Designing a minibinder against a plasmid maintenance system killer protein

The target is the plasmid maintenance system killer protein from Bacteroidota.

Target sequence: MGIVSIKHKGLKLYWTKGDGSKLPPERLTTIAKILTVLDRAKQVPKDFEVFRNWRIHPLKGELKGHWSLDVSGNFRITFMFIDGNAEIVDYQDTH

Starting binder sequence: QMSLEEIRNKFYKVAKLFLEEKIDSKEFSKRFFKLFDEAIKIGQPKGFFDIFLDLRKEKQKKLQ

Every structure and binding effect described here is computed, not measured.

Round 1 changes serine 25 to alanine in the binder's second helix, where the serine rests against target Val50. The substitution is predicted to impair binding, so the starting design remains the current lead. Ala25 touches target Arg52 instead, apparently a poor exchange.

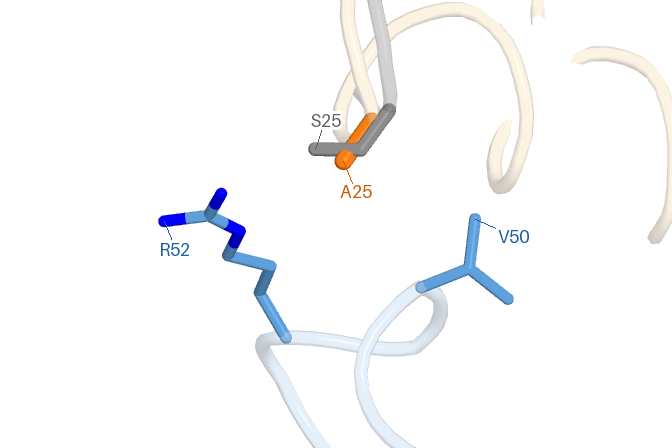
Serine 25 to alanine near target Val50 and Arg52, with the old side chain gray, the new one orange and target residues blue. These views use one predicted model apiece and draw its polar contacts as dashes; the text goes by what most predictions agree on, which may be fewer bonds.

Round 2 changes lysine 59 to glutamate in the third helix, at a position with no lasting target contact. This is expected to reduce affinity and is dropped. The variant has no reliable bound structure, and the contacts offer no explanation.

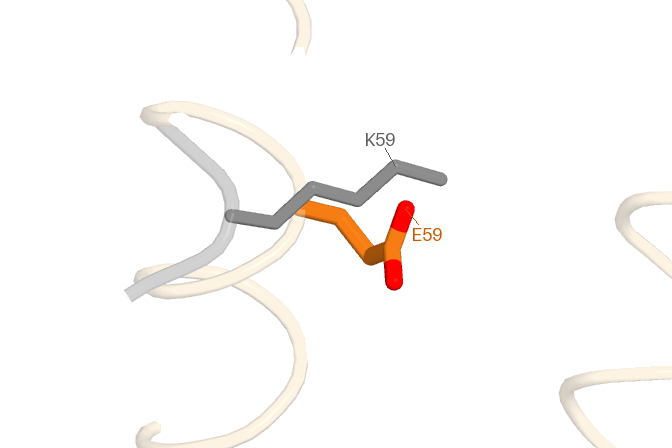
Lysine 59 to glutamate, with no target residue near enough to show.

Round 3 converts phenylalanine 36 to tyrosine, altering a second-helix ring that lies against target Ala32, Lys33 and Thr36. It is predicted to destabilize the complex severely and is discarded. The binder's placement becomes uncertain, but the site may have no room for an added polar hydroxyl.

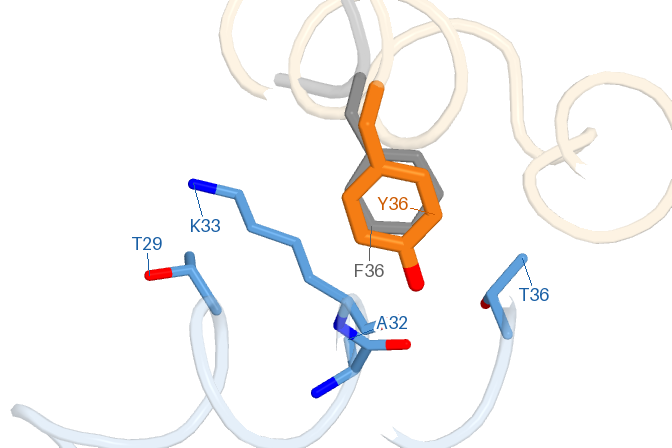
Phenylalanine 36 to tyrosine, overlaid on the earlier design's pose beside target Thr29, Ala32, Lys33 and Thr36.

Round 4 pairs phenylalanine 52 to tyrosine with glutamine 60 to glutamate in the third helix. Phe52 has no persistent target contact, and Gln60 only grazes target Lys46. The pair is predicted to improve binding and becomes the current lead. Tyr52 still lacks a steady partner, while Glu60 forms a salt bridge with target Lys46. That charge pairing is the likelier cause, though neither substitution is tested alone.

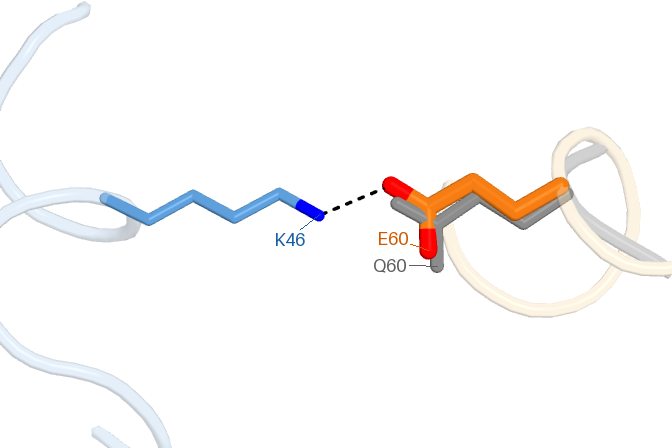
Glutamine 60 to glutamate beside target Lys46.

Round 5 changes aspartate 50 to leucine, replacing a third-helix residue that is salt-bridged to target Arg40. Predicted binding is about the same, and the aspartate stays. Leu50 still lies against the arginine, so nonpolar contact may compensate for the lost bridge.

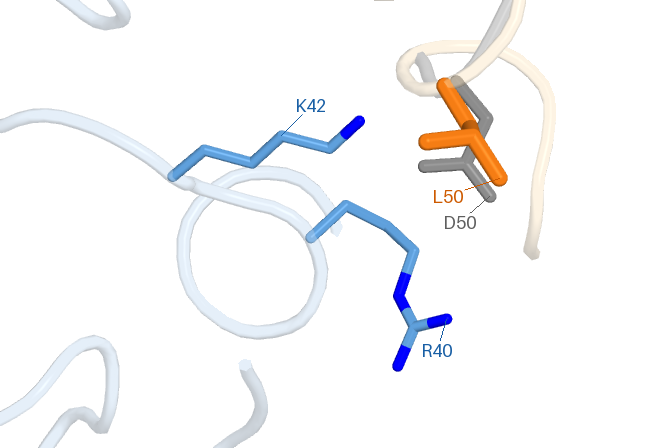
Aspartate 50 to leucine near target Arg40 and Lys42.

Round 6 combines aspartate 50 to glutamate with leucine 53 to tyrosine, one helical turn along. Asp50 pairs with target Arg40, and Leu53 touches target Asp47. The combination is expected to reduce affinity sharply and is set aside. No dependable complex emerges. Both side chains grow, so crowding is plausible, but the blame cannot be assigned to either.

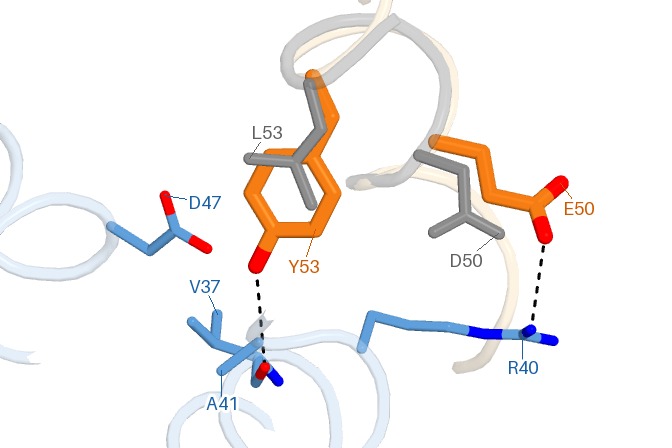
Leucine 53 to tyrosine and aspartate 50 to glutamate near target Val37, Arg40, Ala41 and Asp47.

Round 7 changes phenylalanine 33 to tyrosine and phenylalanine 49 to methionine. From the second helix, Phe33 meets target Lys33, Phe51 and Trp54; from the third, Phe49 meets target Val37, Asp47 and Phe51. The pair is predicted to impair binding and is not kept. Tyr33 gains a hydrogen bond to target Trp54 but leaves target Phe51, and Met49 trades target Asp47 for Arg40. Either change could loosen the packing around target Phe51.

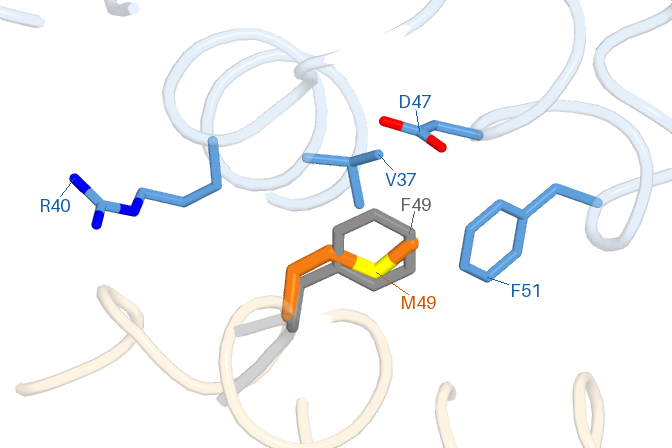
Phenylalanine 49 to methionine among target Val37, Arg40, Asp47 and Phe51.

Round 8 changes serine 25 to glutamate, beside target Val50, and phenylalanine 33 to serine, beside target Lys33, Phe51 and Trp54. Expected affinity is essentially unchanged, so the current lead stands. Glu25 adds a salt bridge to target Arg52, while Ser33 touches only target Lys33. A gain may offset a loss, or both effects may be small.

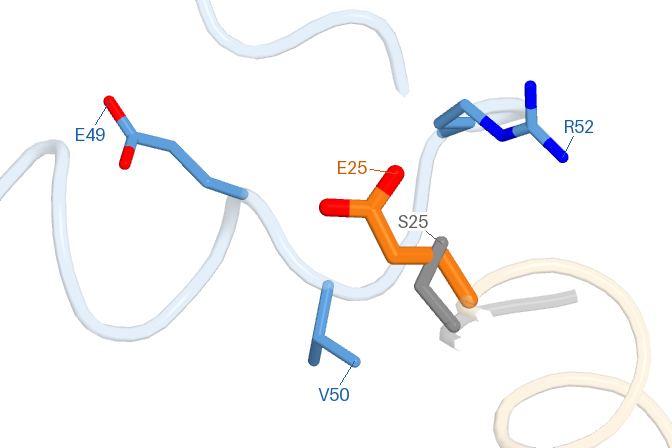
Serine 25 to glutamate near target Glu49, Val50 and Arg52.

Round 9 joins proline 45 to lysine with phenylalanine 49 to methionine in the third helix. Pro45 brushes target Thr36, and Phe49 sits against target Val37, Asp47 and Phe51. The variant is predicted to destabilize the complex and is dropped. Lys45 only skims target Trp15 and Thr36, and Met49 again shifts from target Asp47 to Arg40. Two setbacks sharing Met49 suggest that a rigid ring suits this position better, although neither isolates it.

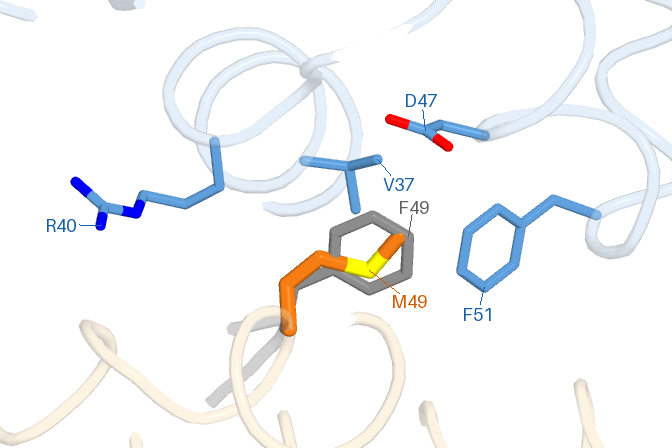
Phenylalanine 49 to methionine, shown with target Val37, Arg40, Asp47 and Phe51.

Round 10 changes leucine 53 to lysine, where the leucine contacts target Asp47. This is predicted to impair binding greatly, and the leucine stays. The bound arrangement is unresolved. Lysine could in principle pair with the aspartate, but nearby target Arg40 and Lys42 may repel it, and a compact nonpolar side chain may simply fit better.

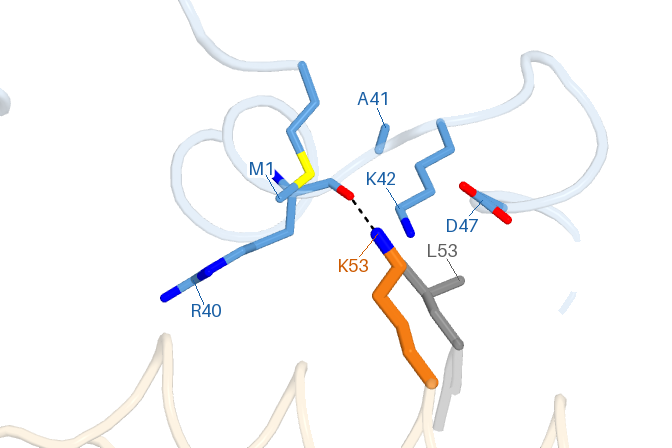
Leucine 53 to lysine near target Met1, Arg40, Ala41, Lys42 and Asp47.

Round 11 changes phenylalanine 33 to aspartate, removing the ring that touches target Lys33, Phe51 and Trp54. The substitution is expected to enhance affinity greatly and joins the current lead. Asp33 forms a salt bridge with target Lys33. Elsewhere, binder Phe32 gains contact with that lysine, binder Leu53 reaches target Arg40, and binder Phe49 leaves target Asp47. Matching the lysine's charge seems more valuable than aromatic packing here, which fits the tolerance of Ser33 in round 8.

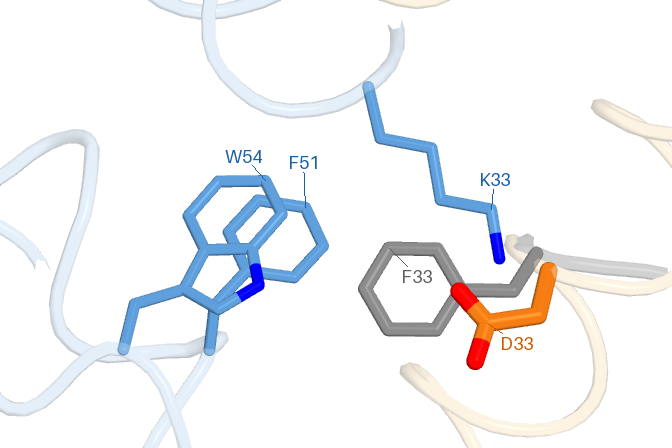
Phenylalanine 33 to aspartate beside target Lys33, Phe51 and Trp54.

Round 12 changes isoleucine 40 to methionine at a second-helix position without a consistent target partner. The predicted stability of the complex hardly moves, and isoleucine is retained. Met40 reaches target Ala32, but this contact appears to add little.

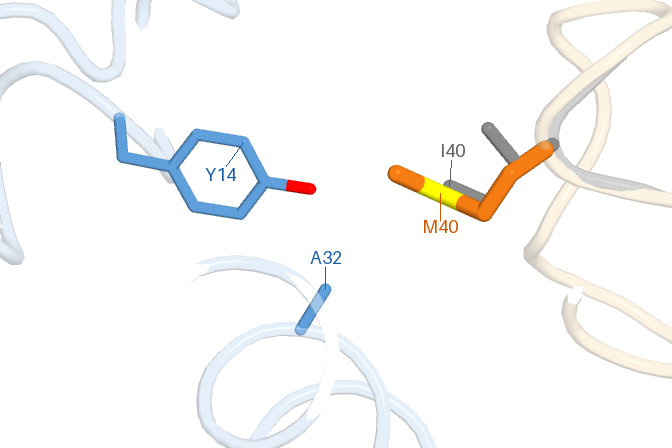
Isoleucine 40 to methionine near target Tyr14 and Ala32.

Round 13 changes phenylalanine 36 to leucine, at the ring facing target Ala32, Lys33 and Thr36. It is expected to reduce affinity steeply and is rejected. Leu36 loses target Thr36, although binder Phe32 gains target Val37 and binder Lys46 hydrogen-bonds to the backbone of target Trp15. With tyrosine also disfavored, the site probably needs phenylalanine's particular size and nonpolar ring.

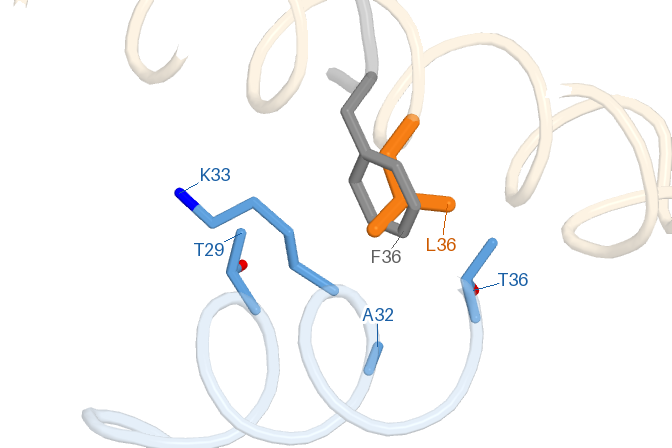
Phenylalanine 36 to leucine beside target Thr29, Ala32, Lys33 and Thr36.

Round 14 changes the binder's lysine 46 to phenylalanine, where the third helix meets target Trp15. This is predicted to destabilize the complex markedly, so the lysine remains. Phe46 touches target Trp15 and Thr36, but binder Asp50 loses its packing against target Arg40. The bulky ring may shift the neighboring turn of helix.

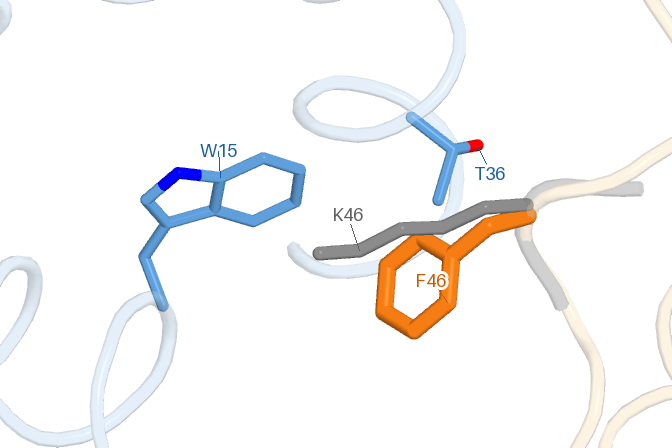
Lysine 46 to phenylalanine beside target Trp15 and Thr36.

Round 15 changes leucine 55 to phenylalanine at a third-helix position with no sustained target contact. It is predicted to improve binding and is carried forward. Phe55 makes no regular contact either, yet the interface shifts. Binder Lys26 and Ser29 now meet target Arg52, with Ser29 hydrogen-bonding to its backbone. Binder Phe18 and Ser25 leave target Val50, and binder Phe28 leaves target Phe51. The effect is presumably indirect, perhaps through repacking of the binder's helices.

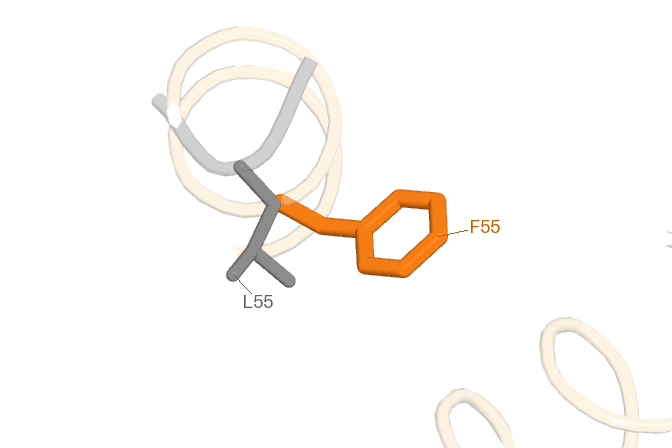
Leucine 55 to phenylalanine, with no target residue close enough to appear.

Round 16 combines tyrosine 52 to tryptophan with arginine 56 to tyrosine in the third helix. Tyr52 by now touches target Val50. Arg56 forms a salt bridge with target Asp47 and, despite their like charges, a hydrogen bond to the backbone of target Lys46. The pair is predicted to impair binding severely and is discarded. Trp52 keeps target Val50, but Tyr56 merely rests against target Lys46, and binder Leu53 loses target Asp47. Losing the arginine's polar bonds is the likely cause, though the tryptophan may contribute.

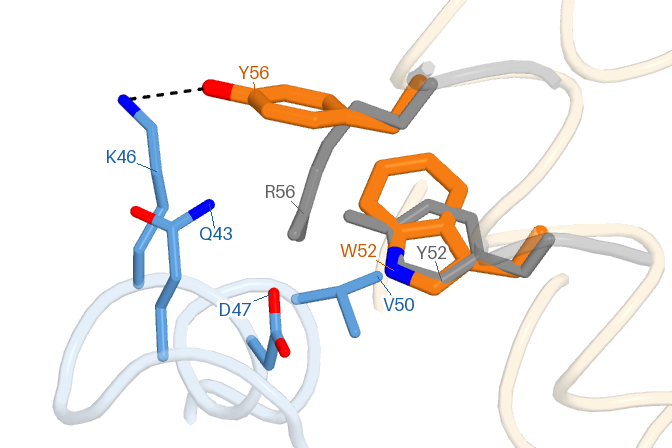
Arginine 56 to tyrosine and tyrosine 52 to tryptophan near target Gln43, Lys46, Asp47 and Val50.

The best design overall comes from round 15 and is predicted to bind far better than the start. It carries phenylalanine 33 to aspartate, phenylalanine 52 to tyrosine, leucine 55 to phenylalanine and glutamine 60 to glutamate, and its interface is modelled with confidence.

Final binder sequence: QMSLEEIRNKFYKVAKLFLEEKIDSKEFSKRFDKLFDEAIKIGQPKGFFDIYLDFRKEKEKKLQ

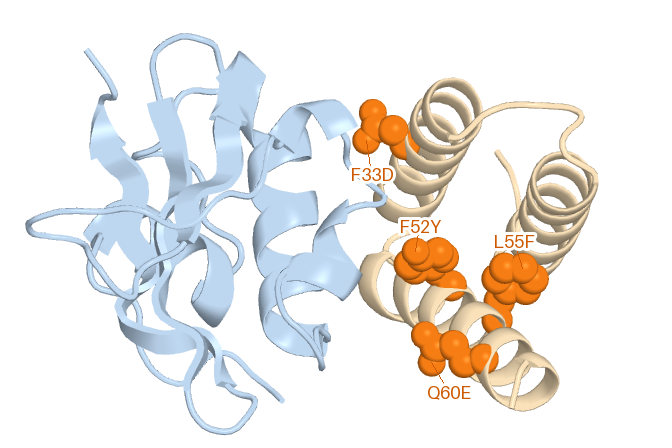
The whole final complex, with the target pale blue, the binder pale orange and side chains that differ from the start as orange spheres.

Against this target, the predictions favor a nonpolar center surrounded by matched charges. Binder Phe28, Phe32, Phe36, Phe49 and Tyr52 together cover target Val37, Val50 and Phe51, with the clearest evidence for phenylalanine at position 36. Around them, binder Asp33 and Asp37 pair with target Lys33, binder Lys46 with target Asp39, and binder Arg56 with target Asp47, while binder Ser29 hydrogen-bonds to the target backbone at Val50 and Arg52. Facing target Arg40, binder position 50 accepts aspartate or leucine, and position 53 favors leucine. Binder Phe55 appears to help indirectly. The salt bridge from binder Glu60 is absent from the final interface, so its role is less certain.

The predictions argue against tyrosine or leucine at binder position 36, phenylalanine at 46, lysine at 53, alanine at 25 and glutamate at 59. Methionine at 49, enlarging both 50 and 53, and replacing Arg56 also look unfavorable, though that evidence comes only from paired substitutions.